# Editing a nanobody against a DUF2283 protein

A phenylalanine sits on a strand of the target, amid other greasy side chains and a scattering of acidic ones. The target is a DUF2283 domain-containing protein from the Microgenomates group, and the binder is a nanobody. Every structure and outcome here is a computational prediction, and none comes from an assay.

Target sequence: MKVHYDENEDILMIELARKKIDDSYEVDHGFVSVSEKGEPVLVEIFKASEFFKRESKVLPREIKQKFFANF

Starting nanobody: QVQLVESGGGLVQAGGSLRLSCAASGSTSRIKWMGWYRQAPGKERELVAAINTGSGYTYYADSVKGRFTISRDNAKNTVYLQMNSLKPEDTAVYYCAAGPAFLLREYWGQGTQVTVSS

Computed backbone of the complex, before any changes:
């Protein structure tokens, strides 16, 4: 699992698998991209700083501390 | 495998309008995002607007909100950028970009020049 935070766009990108993306679907706070077999490959969370203020208890502490220490 | 062709750039007076088009051709089934970047002389390339080809979700940079509108022709691989109330600081080369995810821009056009005179 690879995690990247784009500060300019305020988007958290989480690579769940190293597979080719076939399709993507809108969810409440971003998009989930899947492989041709429907396996999750990538999650993009838009307005990630605002999302983490609302959902801070559902994130692993390590990710929150590494990228969003002031939440 | 995918070609992006921009059109609609040119010279326009401040306060004017311009409409950019980007047509995608080739193996386009994996294109889930299309959008526009711009690069002014001496500046880094910046995202202007993007649209999700499935949901129609749109994104705009703060600098263009309320002035620019991105749209897509239904079932077509063509996106448009309507640029209204243009300012000299909008002067740049505008690039169409496309890819399978918002931050994964695999394909780029050659760019079209937009010049806004005062």
């Amino acid at each position: 699992m690879k995690v990247h935070y784009d500060e300019n766009e305020d988007i958290l990108m989480i690579e769940l698998a190293r597979k080719k993306i076939d399709d993507s679907y809108e969810v409440d706070h971003g998009f989930v991209s899947v492989s041709e077999k429907g396996e999750p490959v990538l999650v993009e969370i838009f307005k990630a700083s605002e999302f983490f203020k609302r959902e801070s208890k559902v994130l692993p502490r390590e990710i929150k501390q590494k990228f969003f220490a002031n939440f | 495998q995918v070609q992006l062709v921009e059109s609609g750039g040119g010279l326009v007076q401040a306060g004017g309008s311009l409409r950019l088009s980007c047509a995608a051709s080739g193996s386009t089934s994996r294109i889930k995002w299309m959008g526009w970047y711009r690069q002014a002389p001496g500046k880094e390339r910046e995202l202007v607007a993007a649209i999700n080809t499935g949901s129609g979700y749109t994104y705009y940079a703060d600098s263009v909100k309320g002035r620019f509108t991105i749209s897509r022709d239904n079932a077509k691989n063509t996106v448009y950028l309507q640029m209204n109330s243009l300012k000299p600081e909008d002067t740049a080369v505008y690039y169409c970009a496309a890819g399978p995810a918002f931050l994964l821009r695999e394909y780029w056009g050659q760019g079209t020049q937009v010049t806004v005179s005062s």

Numbering runs sequentially along each chain, without an antibody scheme. Each step edits the working design, the best binder so far, so edited residues are always the nanobody's.

## Step 1

Q: In the CDR3 loop, Ala101 grazes the target, Phe102 packs against target Ile11 and Phe46, and Leu103 against target Asp6, Ile11 and Met13. Is p.Ala101Arg/p.Phe102Tyr/p.Leu103Gln worth making?

A: Probably not; binding is predicted to fall. No reliable pose emerges. All three edits add polarity near greasy target residues, a plausible shared cause.

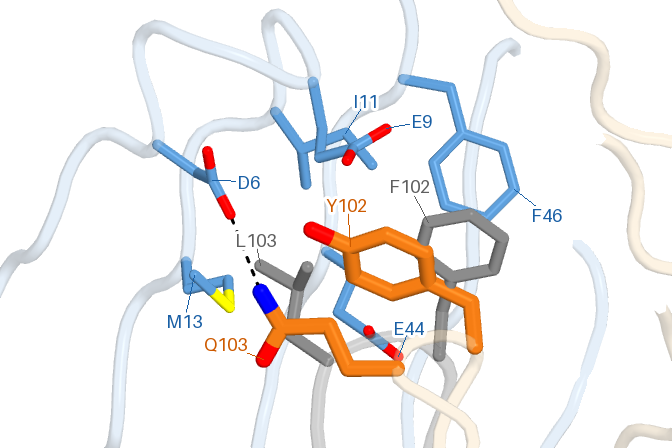
p.Phe102Tyr/p.Leu103Gln near target Ile11, Met13 and Phe46, with old side chains gray, new ones orange and target residues blue. The close-ups each come from a single predicted structure, whose polar contacts are dashed; the description keeps to bonds found in a majority of the models.

## Step 2

Q: Tyr57 in CDR2 lies against target Glu26, Phe31 and Phe46, and Leu104 in CDR3 against target Leu42. Does p.Tyr57Ile/p.Leu104Val cost any predicted binding?

A: Yes, some is lost, and the binder's placement becomes uncertain. Both replacements are smaller and may fall short of their partners.

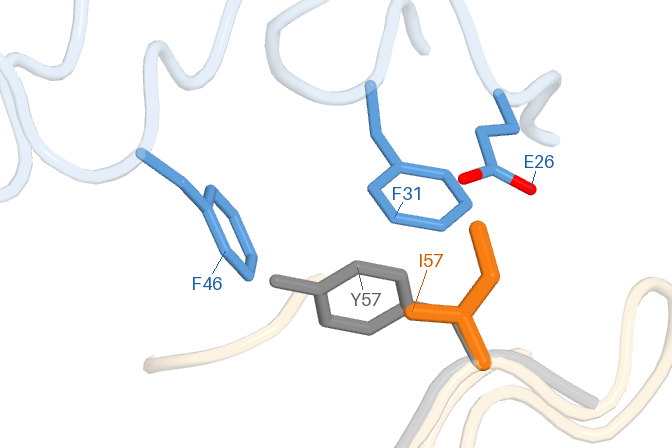
p.Tyr57Ile, overlaid on the earlier pose, with target Glu26, Phe31 and Phe46.

## Step 3

Q: Arg30 in CDR1 hydrogen-bonds to the backbone of target Ile21 and rests on target Lys20, despite their like charges. Ser55 in CDR2 brushes target Glu26 and Phe31. Is p.Arg30His/p.Ser55Gly predicted to bind more strongly?

A: No, more weakly, with no dependable pose. Histidine may lack arginine's reach, or glycine may loosen CDR2.

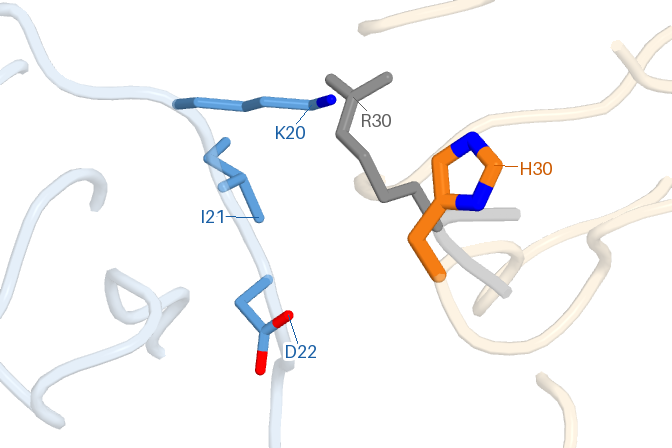
p.Arg30His with target Lys20, Ile21 and Asp22.

## Step 4

Q: Consider p.Arg30Lys/p.Phe102Met, replacing the arginine beside target Lys20 and the ring on target Ile11 and Phe46. Does it raise, lower or preserve predicted binding?

A: It lowers it, leaving the complex unresolved. Lysine keeps the charge and methionine stays hydrophobic, so shape may matter at one position or both.

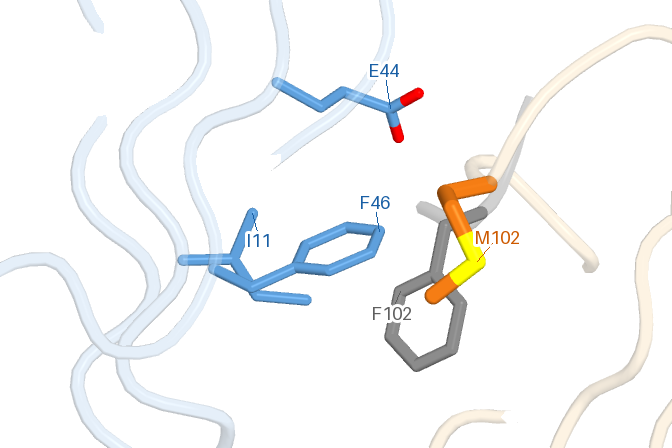
p.Phe102Met with target Ile11, Glu44 and Phe46.

## Step 5

Q: Tyr59 in CDR2 hydrogen-bonds to target Glu9, while Phe102 covers target Ile11 and Phe46. Is p.Tyr59Glu/p.Phe102Ile worthwhile?

A: Not for binding; little change is expected, and the working design stands. Ile102 keeps that packing and a backbone hydrogen bond to target Glu44, suggesting a ring is optional. Glu59 loses the Glu9 bond. Elsewhere, the binder's own Glu44 bonds to target Asn8, while binder Lys65 approaches the like-charged target Lys47.

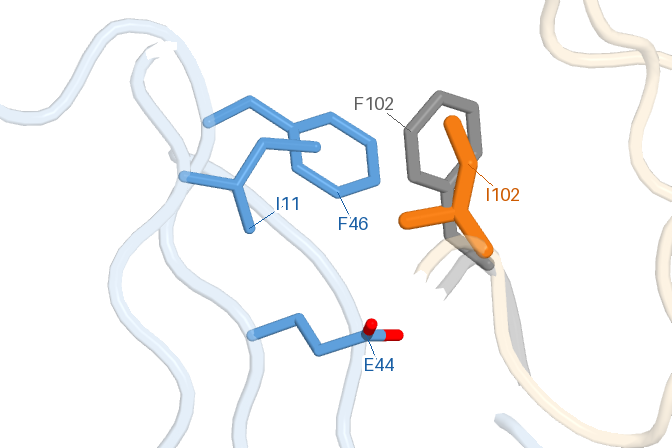
p.Phe102Ile with target Ile11, Glu44 and Phe46.

## Step 6

Q: In CDR1, Ser29 has no steady partner, and Lys32 forms a salt bridge with target Asp23. Does p.Ser29Arg/p.Lys32His cost any predicted binding?

A: No, it gains binding and becomes the working design. Arg29 forms a salt bridge with target Asp22. His32 gives up lysine's bridge but still packs on Asp23 and hydrogen-bonds to the Asp22 backbone. Engaging this acidic pair more fully probably helps, though neither edit is tested alone.

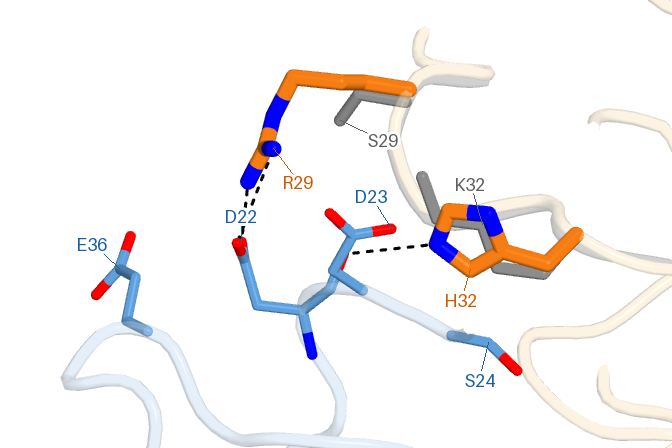
p.Ser29Arg/p.Lys32His with target Asp22, Asp23 and Ser24.

## Step 7

Q: In CDR2, Asn52 touches target Phe31, and Ser55 now hydrogen-bonds to target Glu26. Is p.Asn52Leu/p.Ser55Tyr a stronger binder in prediction?

A: No, far weaker, and it cannot be placed reliably. Leucine removes a polar group, and tyrosine may be too bulky to reproduce serine's bond.

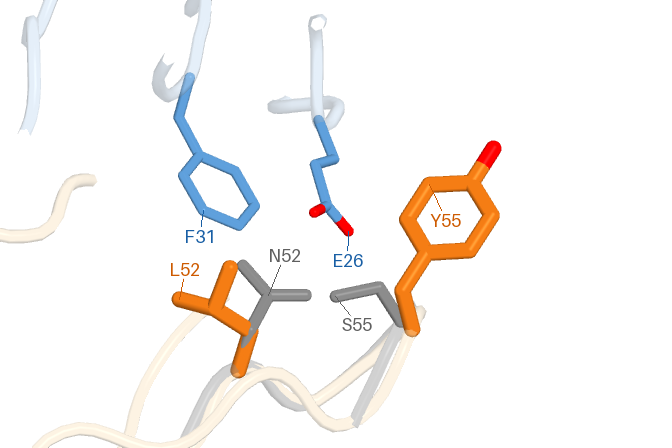
p.Asn52Leu/p.Ser55Tyr, overlaid on the earlier pose, with target Glu26 and Phe31.

## Step 8

Q: Arg30 now forms a salt bridge with target Asp22, and Ser55 bonds to target Glu26. Does p.Arg30Tyr/p.Ser55Gly raise, lower or preserve predicted binding?

A: It lowers it. The pose is doubtful, but tyrosine has no positive charge and glycine no hydroxyl, so both interactions presumably go.

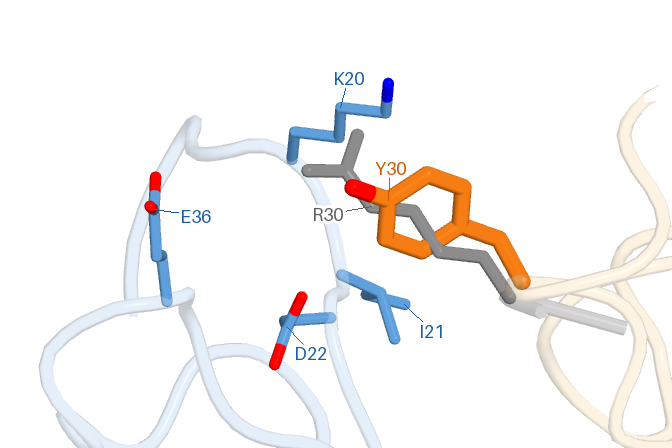
p.Arg30Tyr with target Lys20, Ile21 and Asp22.

## Step 9

Q: Tyr57 meets target Glu26, Phe31 and Phe46, and Pro100 in CDR3 rests on target Ile21. Is p.Tyr57Phe/p.Pro100Ile worth trying?

A: Probably not; binding is predicted to fall sharply, with no trustworthy pose. Position 57 loses only a hydroxyl, while position 100 loses a backbone constraint that may shape CDR3. Either could matter.

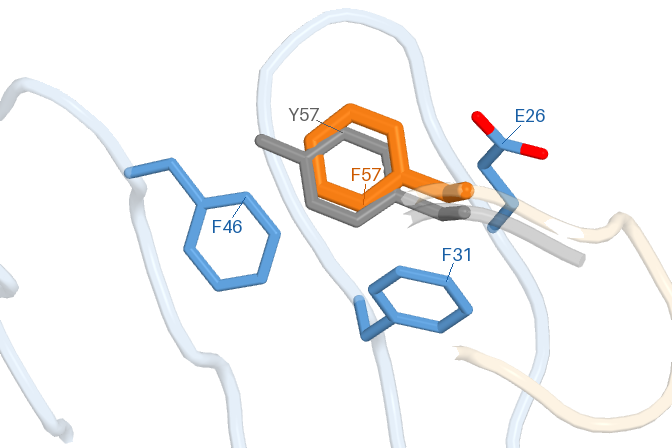
p.Tyr57Phe with target Glu26, Phe31 and Phe46.

## Step 10

Q: Trp33 in CDR1 spans target Phe31 and Phe46, and Leu103 sits against target Asp6, Ile11 and Met13. Does p.Trp33Leu/p.Leu103Phe cost predicted binding?

A: Yes, a great deal, and no clear arrangement emerges. Leucine probably covers less than tryptophan, while phenylalanine may crowd the space at 103.

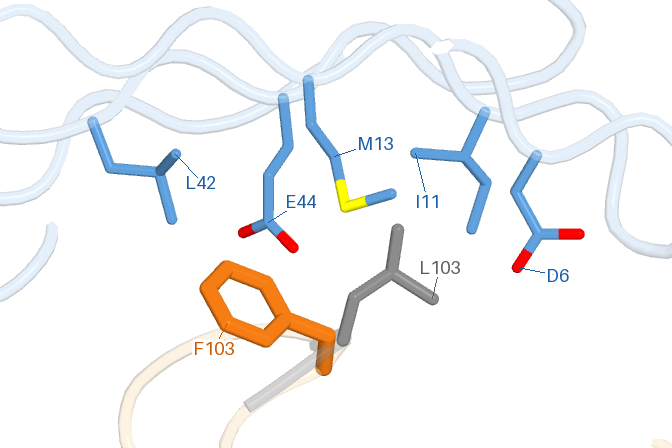
p.Leu103Phe with target Asp6, Ile11 and Met13.

## Step 11

Q: Tyr59 packs against target Glu9 and hydrogen-bonds to it, while Glu106 in CDR3 has no lasting target contact. Is p.Tyr59Pro/p.Glu106Asp predicted to bind more strongly?

A: Yes, and it becomes the working design. Pro59 only skims target Phe46, Asp106 still has no partner, and binder Ser55 gains packing on target Glu26. These contacts hardly explain the gain; a change in loop shape is one possibility.

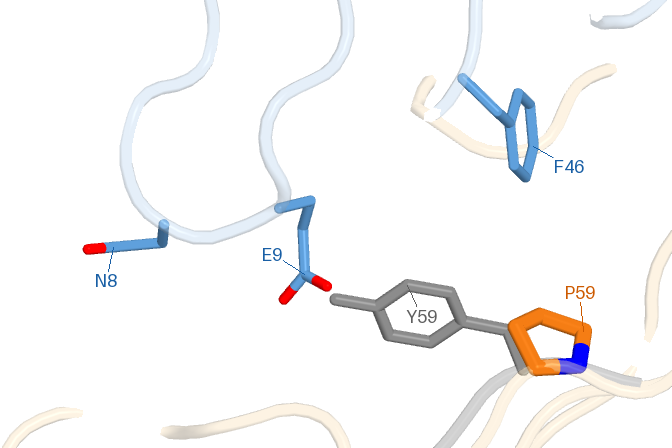
p.Tyr59Pro with target Asn8, Glu9 and Phe46.

## Step 12

Q: Consider p.Arg29Lys/p.Arg30Lys, where both arginines form salt bridges with target Asp22. Does it raise, lower or preserve predicted binding?

A: It lowers it greatly and leaves the pose uncertain. The charge is unchanged, so arginine's longer reach and broad hydrogen-bonding tip probably matter at one position or both.

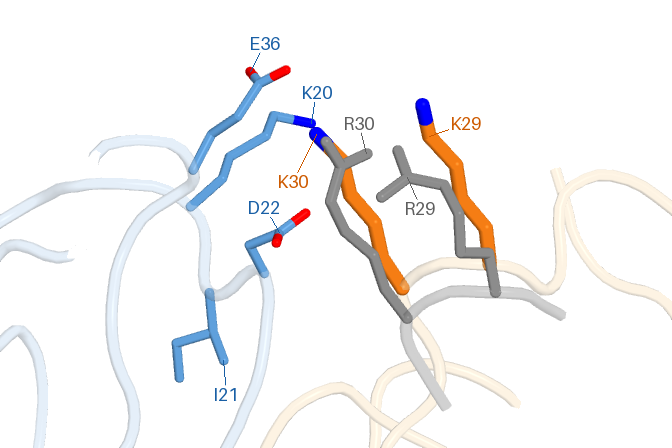
p.Arg29Lys/p.Arg30Lys with target Lys20, Ile21 and Asp22.

## Step 13

Q: Asn52 touches target Phe31, Tyr57 target Phe31 and Phe46, and Leu104 target Leu42. Is p.Asn52His/p.Tyr57Met/p.Leu104Ile worth making?

A: Probably, yes. A gain in binding is predicted, and all three edits enter the working design. His52 stays on Phe31 and adds a hydrogen bond to target Ser24. Met57 reaches target Glu26 as well as both rings, while Ile104 only grazes target Ile21 and Leu42. The CDR2 contacts seem the likelier source.

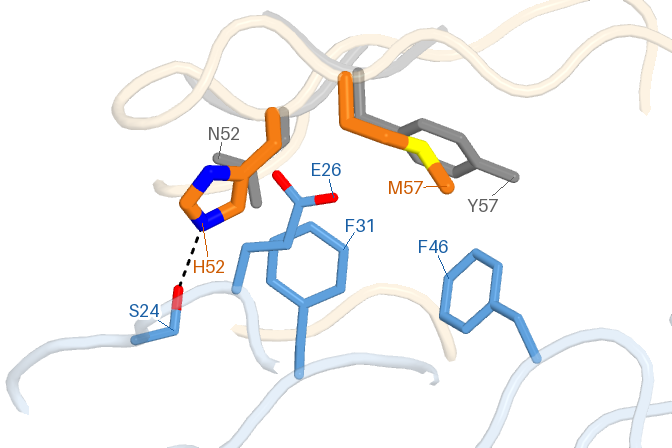
p.Asn52His/p.Tyr57Met with target Ser24, Glu26, Phe31 and Phe46.

## Step 14

Q: Trp33 lies across target Phe31 and Phe46, and Leu103 against target Asp6, Ile11 and Met13. Does p.Trp33Phe/p.Leu103Ser cost predicted binding?

A: Yes, heavily. Phe33 keeps Phe31 but loses Phe46. Ser103 keeps Met13 and adds a hydrogen bond to target Glu44, but loses Asp6 and Ile11. The new bond apparently cannot repay the lost packing.

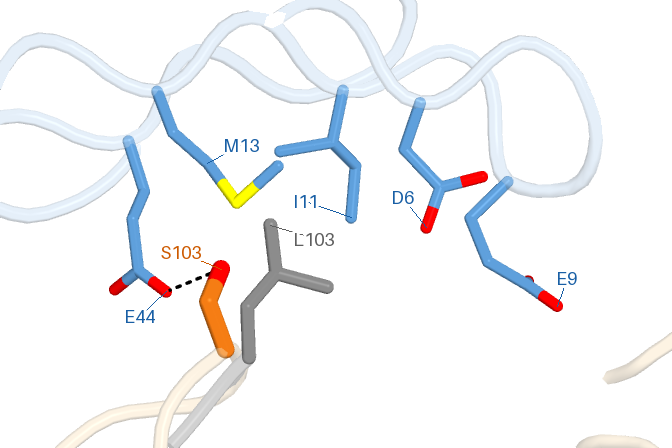
p.Leu103Ser with target Asp6, Ile11, Met13 and Glu44.

## Step 15

Q: Arg30 pairs with target Asp22, while His52 bonds to target Ser24 and touches target Phe31. Is p.Arg30Tyr/p.His52Met predicted to be stronger?

A: No, much weaker, with no convincing pose. Tyrosine cannot form the salt bridge, and methionine is a poor hydrogen-bond partner, so both losses may contribute.

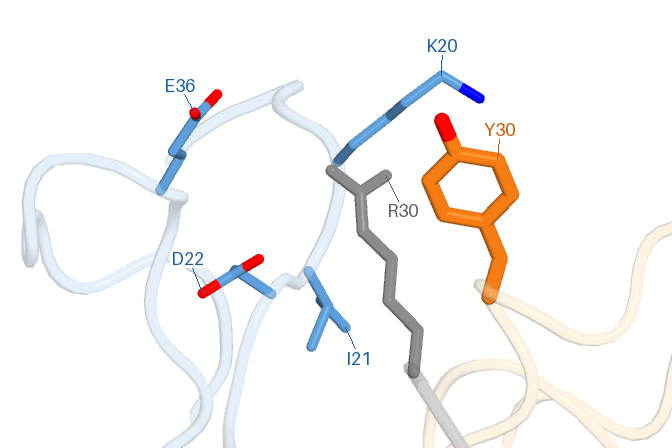
p.Arg30Tyr with target Lys20, Ile21 and Asp22.

## Step 16

Q: His32 bonds to the backbone of target Asp22, and Leu103 packs on target Asp6, Ile11 and Met13. Does p.His32Arg/p.Leu103Ala raise, lower or preserve predicted binding?

A: It lowers it steeply. Arg32 trades that bond for a salt bridge with target Asp23, and Ala103 loses Asp6 and Ile11. Alanine probably leaves a gap, though the trade may also hurt.

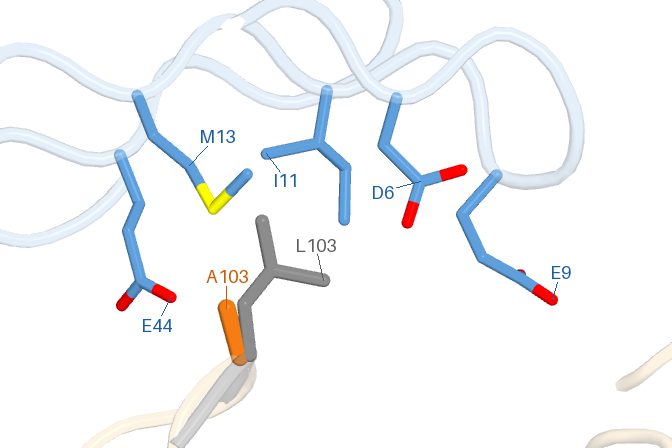
p.Leu103Ala with target Asp6, Ile11 and Met13.

## Step 17

Q: His52 bonds to target Ser24, and Leu103 contacts target Asp6, Ile11 and Met13. Is p.His52Asn/p.Leu103Ile worthwhile?

A: Probably not; a large fall in binding is predicted. Asn52 loses the Ser24 bond, and Ile103 packs on target Met13 and Glu44, leaving Asp6 and Ile11. Binder His32 gains contact with Ser24, but Met57 leaves target Glu26 and Phe102 leaves target Glu9. Isoleucine matches leucine in size, so its branching may be a problem.

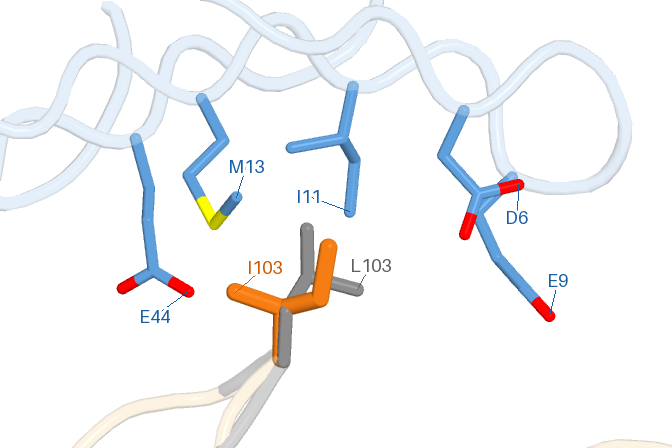
p.Leu103Ile with target Asp6, Ile11, Met13 and Glu44.

## Step 18

Q: Arg30 bridges to target Asp22, and Phe102 packs on target Glu9, Ile11 and Phe46. Does p.Arg30Lys/p.Phe102His cost predicted binding?

A: Yes, a lot, and the binder finds no settled position. Histidine may be too polar here, although every variant with Lys30 has also fared badly.

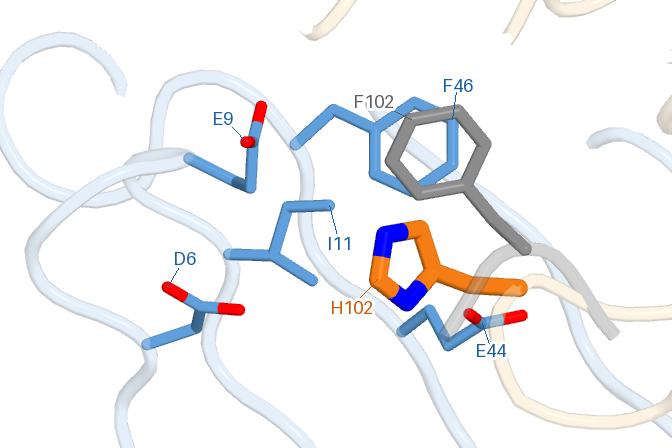
p.Phe102His with target Glu9, Ile11 and Phe46.

## Step 19

Q: His32 bonds to the backbone of target Asp22, and Leu103 fits against target Asp6, Ile11 and Met13. Is p.His32Lys/p.Leu103Lys a stronger predicted binder?

A: No, weaker. Lys32 swaps its predecessor's bond for a salt bridge with target Asp23. Lys103 keeps the packing and bridges to target Asp6 and Glu9. Binder Arg105 also pairs with Glu9 and Ile104 packs on target Leu42, but binder Leu47 and Phe102 leave Glu9. The added bridges may not repay the cost of stripping water from charged groups.

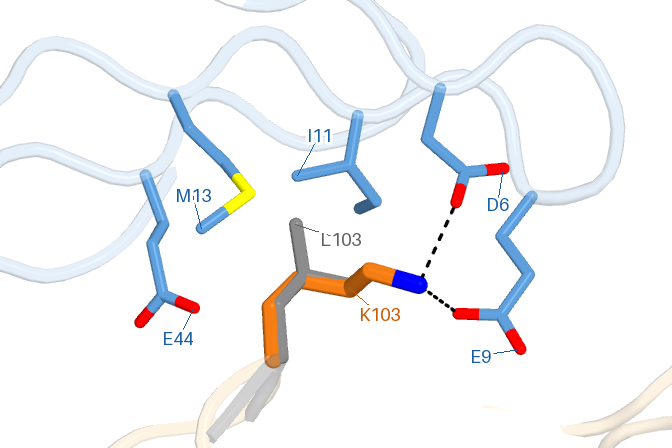
p.Leu103Lys with target Asp6, Glu9, Ile11 and Met13.

## What this target wants

The best design comes from step 13 and carries p.Ser29Arg/p.Lys32His/p.Asn52His/p.Tyr57Met/p.Tyr59Pro/p.Leu104Ile/p.Glu106Asp. It is predicted to bind far better than the start, with a confidently modelled interface.

Final nanobody: QVQLVESGGGLVQAGGSLRLSCAASGSTRRIHWMGWYRQAPGKERELVAAIHTGSGMTPYADSVKGRFTISRDNAKNTVYLQMNSLKPEDTAVYYCAAGPAFLIRDYWGQGTQVTVSS

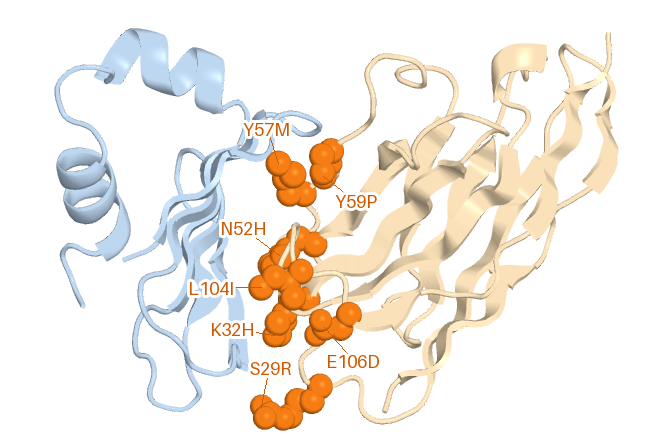
The final complex, with the target pale blue, the binder pale orange and side chains that differ from the start as orange spheres.

The predictions favor a hydrophobic center. Binder Trp33 and Met57 cover target Phe31 and Phe46, Pro100 rests on target Ile21, and Phe102 and Leu103 cover target Ile11 while their backbones bond to target Glu44. Position 102 appears to tolerate isoleucine, whereas every variant replacing Leu103 loses predicted binding.

Around that center, they favor well-placed polar groups: binder Arg29, Arg30 and His32 at target Asp22 and Asp23, His52 at target Ser24, and Ser55 at target Glu26.

Because the edits always come in groups, single-position lessons remain inferences. With that caution, the predictions argue against shrinking Trp33, replacing Arg30 even with lysine, or giving up Leu103 for extra hydrogen bonds or salt bridges.